Antibody variants against the ribonuclease P protein component

An arginine on a target loop reaches between the antibody's heavy and light chains, meeting a carboxylate, an aromatic ring and a stretch of backbone. The target is the protein component of ribonuclease P from Alphaproteobacteria, and the binder is an antibody Fv. All structures and outcomes here are computed rather than measured, so real binding may differ.

Target sequence: MKRRDDFVAVASFGRKSVGRGFILQFRRRPGDSLPGIRIGFTATKKIGGAVVRNRAKRRLRALAREILPSHAPDGHDFVLIARSTTPGLPYAILREDLLQALDRLPSPTPNTP

Starting design: VH: QVQLQESGPGLVKPSETLSLTCTVSGFPVDADESHWVRQAPGKGLEWLGVIDELEVTIYNTPFTSRLTISVDTSKNQFSLKLSSVTAADTAVYYCARFKDLALDHWGQGTLVTVSS VL: EIVLTQSPDFQSVTPKEKVTITCRASQSVYELLHWYQQKPDQSPKLLIKHATESASGIPSRFSGSGSGTDFTLTINSLEAEDAATYYCQQPYSLIDTFGQGTKLEIK

Predicted starting complex, target first:
């Protein structure tokens, strides 16, 4: 997800889950939208300089690539917002944060067998 | 040198609002998480809540309806308001900085007594 | 809520003895378990972070061990100045919790 309007839509109309290492924002796309998932990453200057922010985003991208394809509901947009804890939190805890946040979402519709 | 100092009234009447300010020096208040912890006389430490660098707040469950934590970056301060106090809210109140996942610096604490 | 249970609640100790304090979490907190020392009429002071890592300026006689649910603070040769209350704390959950405390007194 790279469009500013998509980020604003997730922030304005999405739900959020606060985790130890990041905040997950998400929304279901309107009914005529393309299938699949879109993923964005943000890190404000408050969490540190450019090196710190890039490290945080890199960790969140790796996490999203590992978890979202098999756990995220279709037709949703996600934004992972870095926190000051994101660069240094053990990866296992970042993973647990994302899995717990996704467990609070509606389950994806099962594929017809 | 990182320093935190609590300030506010030491005496609050029942049913009123307890209000405290933590003044921070040596680091920006919005660089890390800012926590409030209290300790009733002769008792253990009780975590109250936090405001983070994104102004997200999390409050301990018993306090969700009464507690407000806020930040004023222009004064390098963060604040606690606890409404509808009773004698059970008598405690020493500490502010603390959370960095590298730990509460690494604490204020000196301020005693607040709730009494008629 | 993650409950931290410390043992013992109180211990009277002789200088130069080895002292062991335990903290048990109601669920795994991984390595996110910290120890604080609070001397009478003072603020808590960070002692051990991430279960095993000494904070800046902490004497080498203090050490921590454990992960998951079972954690130990050890004072290898107790000094009189170590008379204090010790708390474990977990920040793994968004709602932090402290153990109930372990008070050490000098005989």
């Amino acid at each position: 997800m790279k469009r500013r309007d998509d980020f604003v839509a997730v922030a304005s109309f999405g739900r959020k889950s606060v985790g130890r290492g990041f905040i997950l924002q998400f929304r279901r796309r309107p009914g005529d939208s393309l299938p699949g998932i879109r993923i964005g990453f943000t890190a404000t200057k408050k969490i540190g300089g450019a090196v710190v922010r890039n490290r945080a985003k890199r960790r969140l991208r790796a996490l999203a690539r590992e978890i979202l394809p098999s756990h995220a509901p279709d037709g949703h947009d996600f934004v992972l917002i870095a926190r000051s804890t994101t660069p240094g939190l053990p990866y296992a805890i970042l993973r647990e944060d994302l899995l717990q946040a996704l467990d609070r979402l509606p389950s994806p519709t099962p594929n017809t067998p | 040198q990182v320093q935190l100092q609590e300030s506010g009234p030491g005496l609050v009447k029942p049913s009123e609002t307890l209000s405290l300010t933590c003044t921070v020096s040596g680091f920006p208040v919005d660089a890390d998480e800012s926590h409030w912890v209290r300790q009733a006389p002769g008792k253990g430490l009780e975590w109250l809540g936090v405001i983070d660098e994104l102004e997200v707040t999390i409050y301990n469950t018993p306090f969700t309806s009464r507690l407000t934590i806020s930040v004023d970056t222009s004064k390098n301060q963060f604040s606690l308001k606890l409404s509808s106090v009773t004698a059970a809210d008598t405690a020493v109140y500490y502010c603390a900085r959370f960095k590298d996942l730990a509460l690494d610096h604490w204020g000196q604490g301020t005693l607040v007594t709730v009494s008629s | 809520e993650i409950v931290l249970t410390q043992s013992p609640d109180f211990q009277s100790v002789t200088p130069k003895e080895k002292v062991t304090i335990t903290c048990r979490a109601s669920q795994s907190v991984y390595e996110l378990l910290h120890w604080y020392q609070q001397k009478p009429d003072q603020s808590p002071k960070l002692l051990i972070k991430h279960a095993t890592e000494s904070a800046s300026g902490i004497p080498s006689r203090f050490s921590g061990s454990g992960s998951g649910t079972d954690f130990t603070l050890t004072i290898n040769s107790l000094e009189a100045e170590d008379a204090a209350t010790y708390y474990c704390q977990q920040p793994y959950s968004l709602i932090d919790t402290f153990g109930q405390g372990t008070k050490l007194e000098i005989k």

Numbering runs sequentially along each chain. That arginine is target Arg20, and the site also includes a loop carrying Arg83 and Ser84, a strand carrying Val18, and helices carrying Lys46, Ile93 and Glu96. Each variant is made from, and compared with, the incumbent, meaning the best design so far.

1. Heavy-chain aspartate 52 changes to isoleucine and heavy-chain glutamate 53 to aspartate, and predicted affinity falls sharply. In the incumbent's CDR-H2, Asp52 forms a salt bridge with target Arg83, while Glu53 lies against target Lys46 and hydrogen-bonds to the side chain and backbone of Ser84. The variant cannot be placed reliably on the target. Isoleucine removes a charge and aspartate shortens the reach of another, so either could be responsible. The starting design remains the incumbent.

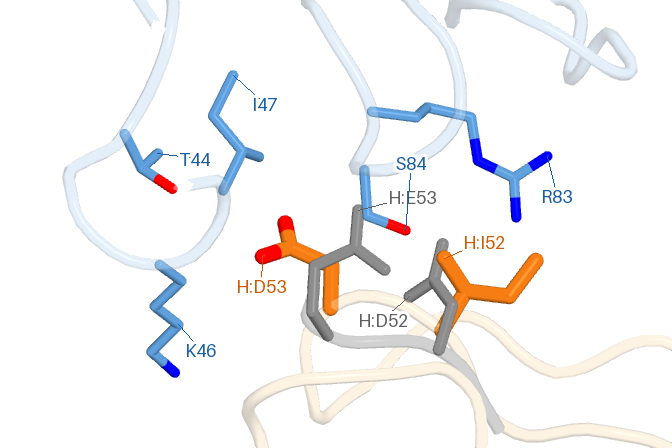
Heavy-chain aspartate 52 to isoleucine and glutamate 53 to aspartate are overlaid on the incumbent's pose near target Lys46, Arg83 and Ser84, with old side chains gray, new ones orange and target residues blue. These views use one predicted model apiece and draw its polar contacts as dashes; the text goes by what most predictions agree on, which may be fewer bonds.

2. Light-chain aspartate 96 changes to glutamate, leaving predicted affinity about level. Asp96, in CDR-L3, only grazes target Arg20, whereas the longer glutamate forms a salt bridge with it. Meanwhile, heavy-chain Asp30 loses its salt bridge to target Lys46. The effects may cancel, which is a reason to check the whole interface whenever a new contact appears. The mutation is not kept.

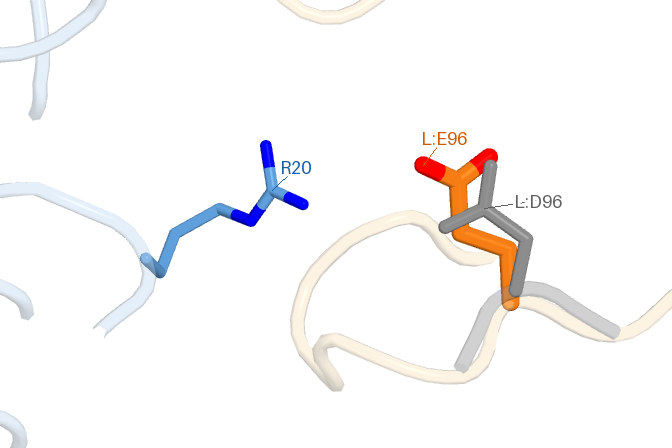
Light-chain aspartate 96 to glutamate is shown beside target Arg20.

3. Mutating heavy-chain aspartate 30 to tryptophan and light-chain tyrosine 30 to methionine brings a large predicted loss. Asp30 in CDR-H1 pairs with target Lys46, and Tyr30 in CDR-L1 rests on target Ala92 and Ile93. The variant gives up both a charge and a flat ring suited to covering a helix surface. With no dependable model of its complex, the two effects cannot be separated, and both mutations are dropped.

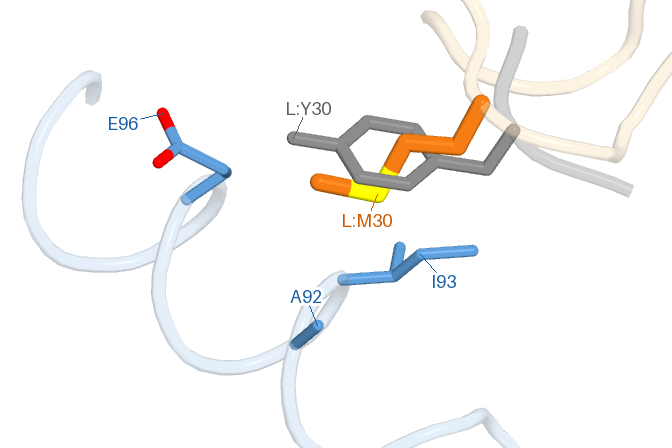
Light-chain tyrosine 30 to methionine is shown with target Ala92, Ile93 and Glu96.

4. Heavy-chain aspartate 30 to tryptophan now comes with heavy-chain glutamate 33 to glutamine, and the modelled interaction gets weaker. Glu33 in CDR-H1 forms salt bridges with target Arg20 and Arg83, but neutral Gln33 merely brushes target Arg83, Ser84 and Thr85. Trp30 likewise trades a salt bridge for faint contact with target Lys46. The surroundings shift too: target Arg20 loses heavy-chain Phe98 and light-chain Pro91 as partners and hydrogen-bonds to light-chain Tyr92. Glu33 may therefore help position that arginine, although this pair of mutations cannot establish it. The incumbent stands.

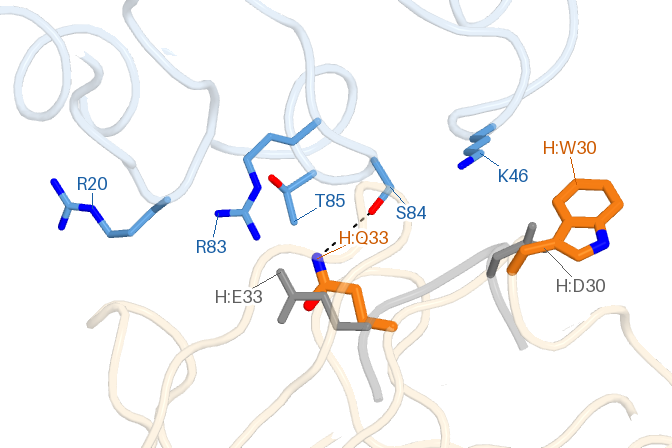
Heavy-chain aspartate 30 to tryptophan and glutamate 33 to glutamine appear with target Arg20, Lys46 and Arg83.

5. With heavy-chain glutamate 33 changed to tyrosine and light-chain proline 91 to glutamate, the variant is a far poorer predicted binder. Tyrosine cannot reproduce the salt bridges from Glu33 to target Arg20 and Arg83. Pro91 hydrogen-bonds to target Arg20 through its backbone, and its rigid ring may hold CDR-L3 in the shape that allows this. The variant's placement is too uncertain to check either explanation, and neither mutation is kept.

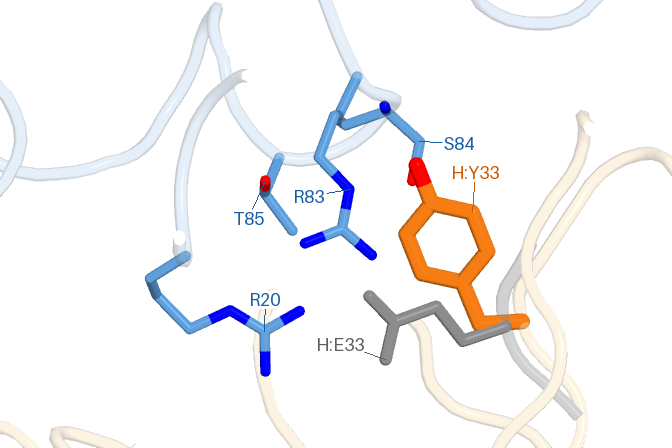
Heavy-chain glutamate 33 to tyrosine is overlaid on the incumbent's pose near target Arg20 and Arg83.

6. Heavy-chain glutamate 53 changes to phenylalanine, and the modelled interaction gets much weaker. Glu53 sits against target Lys46 and hydrogen-bonds to Ser84, whereas a phenyl ring has neither charge nor polar atoms. No trustworthy complex emerges, but this single mutation shows that the position matters, probably because this patch of the target favors a polar partner. Glu53 stays.

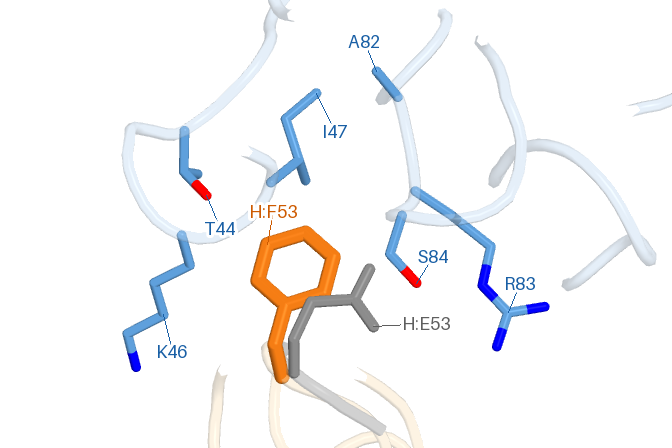
Heavy-chain glutamate 53 to phenylalanine is overlaid on the incumbent's pose near target Lys46, Ile47 and Ser84.

7. Light-chain leucine 32 changes to phenylalanine and light-chain serine 93 to aspartate, and predicted affinity falls steeply. Leu32 in CDR-L1 makes hydrophobic contact with target Ile93, while Ser93 in CDR-L3 scarcely reaches target Arg20. The ring might crowd the helix, or the new charge might disturb its own loop, but the variant has no reliable pose to inspect. Adding an acid near an arginine evidently guarantees nothing, and the incumbent is unchanged.

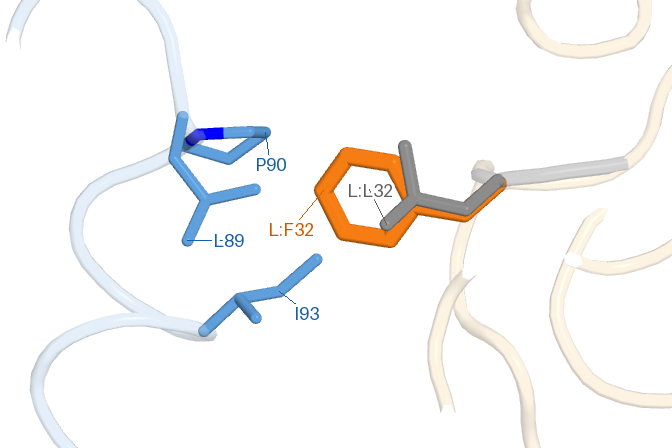
Light-chain leucine 32 to phenylalanine is overlaid on the incumbent's pose near target Leu89, Pro90 and Ile93.

8. Changing heavy-chain alanine 31 to glycine and heavy-chain phenylalanine 98 to histidine gives a much poorer predicted binder. Ala31 lies at the fringe of target Lys46 and Ser84, while Phe98 in CDR-H3 presses against target Arg20. Glycine could loosen CDR-H1, and histidine offers the arginine a smaller, more polar ring. How this variant would sit is unresolved, and it is set aside.

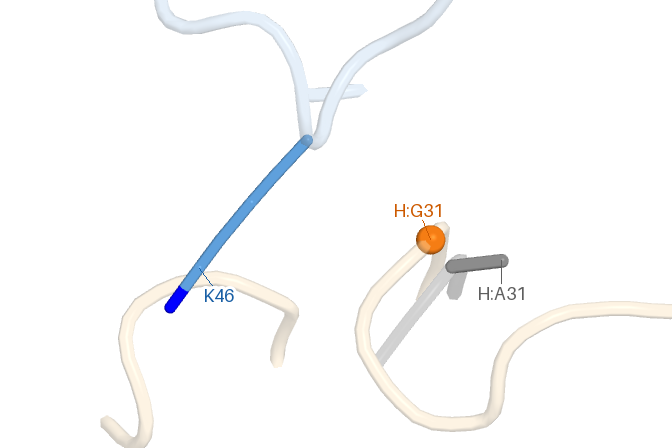
Heavy-chain alanine 31 to glycine is shown near target Lys46.

9. Heavy-chain phenylalanine 98 changes to tyrosine, and the predicted loss is large. The only addition is a hydroxyl on the ring that contacts target Arg20, yet the complex can no longer be modelled with confidence. The space may be too tight or too nonpolar for that group, and a preference for a nonpolar ring would also fit the histidine variant. Phe98 is retained.

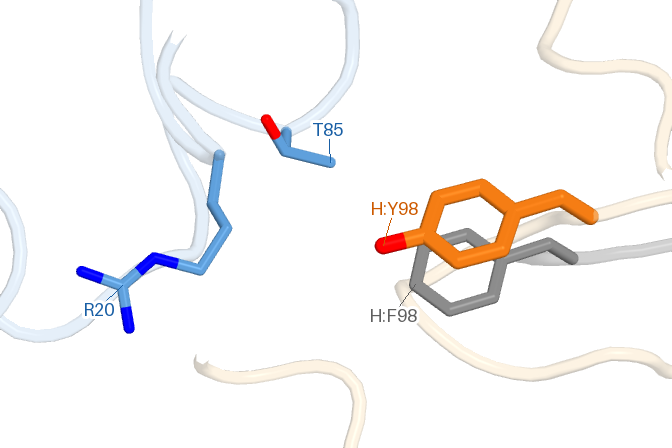
Heavy-chain phenylalanine 98 to tyrosine appears with target Arg20 and Thr85.

10. When heavy-chain glutamate 33 changes to arginine and light-chain leucine 32 to methionine, the modelled interaction gets far weaker. Arg33 puts a positive charge where Glu33 pairs with target Arg20 and Arg83, so repulsion is plausible. Methionine also replaces the branched leucine on target Ile93 with a more flexible side chain. No convincing pose is found, the share of each mutation is unknown, and the starting design is still the incumbent.

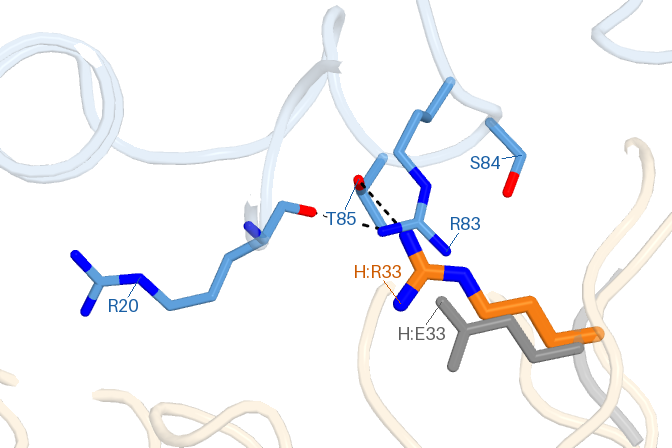
Heavy-chain glutamate 33 to arginine is shown with target Arg20 and Arg83.

11. Heavy-chain alanine 31 changes to valine and heavy-chain aspartate 32 to asparagine, and predicted affinity rises. Val31, like alanine, only skims target Lys46 and Ser84, and neither residue at position 32 contacts the target consistently. The contacts thus do not explain the gain. An effect on the shape or charge of CDR-H1, which also carries Glu33, is possible. Both mutations are carried forward in the new incumbent.

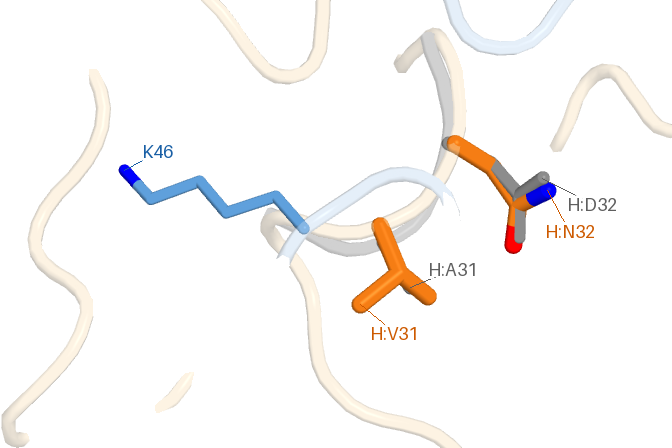
Heavy-chain alanine 31 to valine and aspartate 32 to asparagine appear near target Lys46.

12. Changing light-chain tyrosine 92 to lysine makes a better predicted binder. Tyr92 in CDR-L3 leans on target Ile93, and lysine keeps that contact while adding a salt bridge to target Glu96. Its hydrocarbon stem and charged tip appear to suit a helix that presents a nonpolar residue and an acid one turn apart. Light-chain Glu31 and Leu32 also settle against target Pro90. This variant becomes the incumbent.

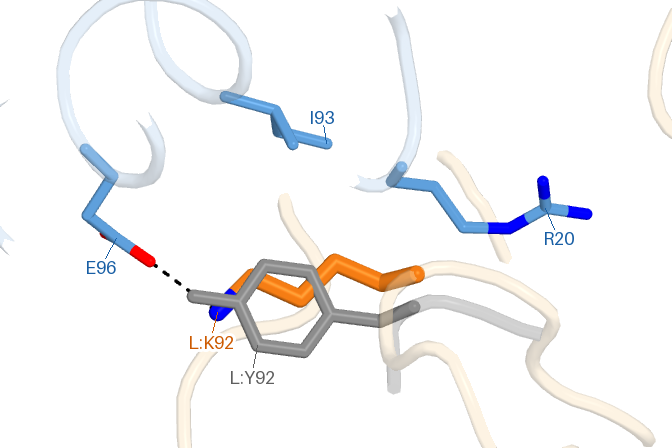
Light-chain tyrosine 92 to lysine is shown with target Arg20, Ile93 and Glu96.

13. Heavy-chain glutamate 53 changes to tyrosine, and the result is a predicted loss. In this incumbent, Glu53 lies against target Lys46, Ile47 and Ser84. Tyrosine preserves that packing, extends it to target Arg83 and hydrogen-bonds to the backbone of Ala82, but gives up the hydrogen bonds to Ser84. Taken with the phenylalanine variant, this suggests that aromatic bulk cannot make up for the carboxylate. Glu53 is kept.

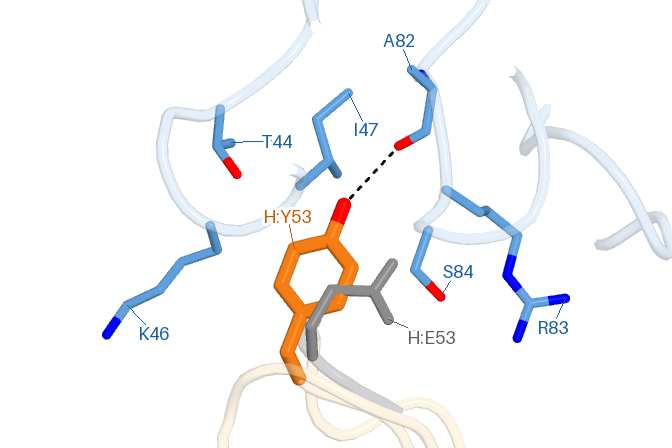
Heavy-chain glutamate 53 to tyrosine appears among target Lys46, Ile47, Ala82, Arg83 and Ser84.

14. Heavy-chain valine 31 changes to threonine and light-chain glutamate 31 to asparagine, with the modelled interaction essentially unchanged. Threonine resembles valine in shape and makes the same marginal contact with target Lys46 and Ser84. In CDR-L1, Glu31 rests on target Pro90, which the shorter asparagine hardly reaches. Both positions seem peripheral, although opposing effects could be hidden in the pair. The incumbent stays.

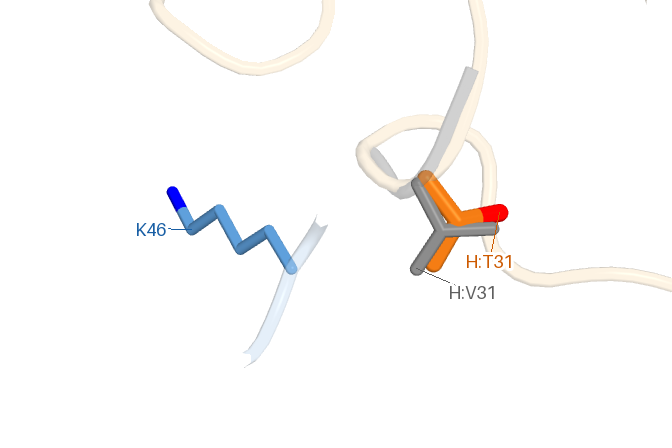
Heavy-chain valine 31 to threonine is shown near target Lys46.

15. Light-chain glutamate 31 changes to asparagine on its own, and predicted affinity holds about steady. Contact with target Pro90 fades again, so it probably contributes little. Comparison with the previous variant implies that heavy-chain Thr31 is also close to neutral. The mutation is not adopted.

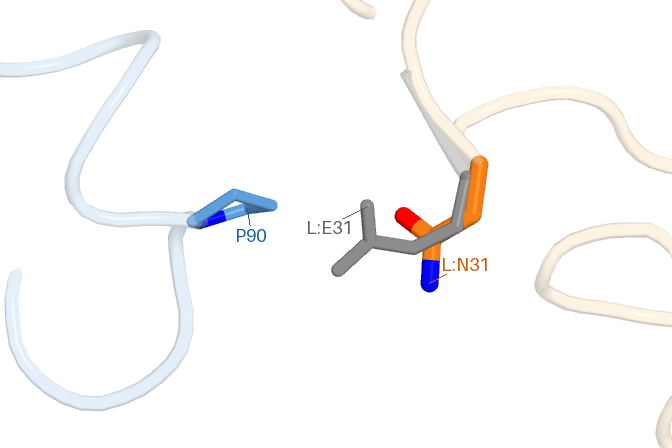
Light-chain glutamate 31 to asparagine is shown beside target Pro90.

The best design overall is variant 12, which combines heavy-chain Val31 and Asn32 with light-chain Lys92. It is a far better predicted binder than the start, and its interface is modelled with confidence.

Final design: VH: QVQLQESGPGLVKPSETLSLTCTVSGFPVDVNESHWVRQAPGKGLEWLGVIDELEVTIYNTPFTSRLTISVDTSKNQFSLKLSSVTAADTAVYYCARFKDLALDHWGQGTLVTVSS VL: EIVLTQSPDFQSVTPKEKVTITCRASQSVYELLHWYQQKPDQSPKLLIKHATESASGIPSRFSGSGSGTDFTLTINSLEAEDAATYYCQQPKSLIDTFGQGTKLEIK

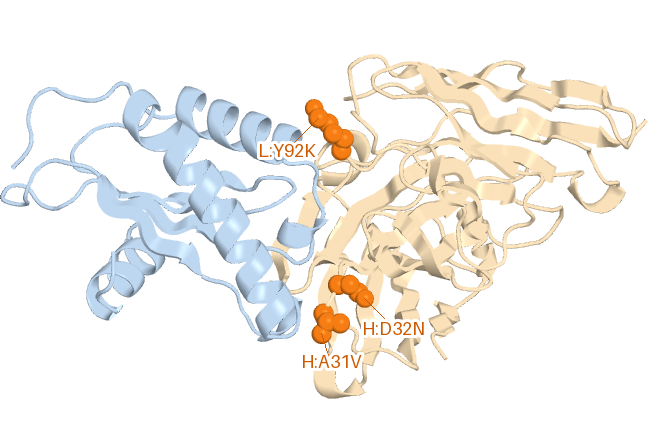
The whole final complex shows the target in pale blue and the binder in pale orange, with side chains that differ from the start as orange spheres.

Against this target, the predictions favor heavy-chain acids facing the basic and polar loops: Glu33 for target Arg20 and Arg83, Asp52 for Arg83, and Glu53 for Ser84. Target Arg20 is further enclosed by the plain aromatic ring of heavy-chain Phe98 and the backbone of light-chain Pro91. Among these, the evidence is most direct for Glu53 and Phe98, which are each mutated alone.

Around that center, the favored design covers nonpolar surface. Heavy-chain Val56 and light-chain Leu94 meet target Val18, heavy-chain Leu101 meets target Thr85 and Leu89, and light-chain Tyr30 and Leu32 meet target Ile93. Light-chain position 92 does well with a long, positive side chain that spans target Ile93 and Glu96. Heavy-chain Val31 and Asn32 are favored as a pair, despite little direct contact.

The predictions argue against removing the central acids, placing aromatic rings at heavy-chain position 53, or making the ring at heavy-chain position 98 more polar. An added contact is most promising when it leaves the existing ones intact.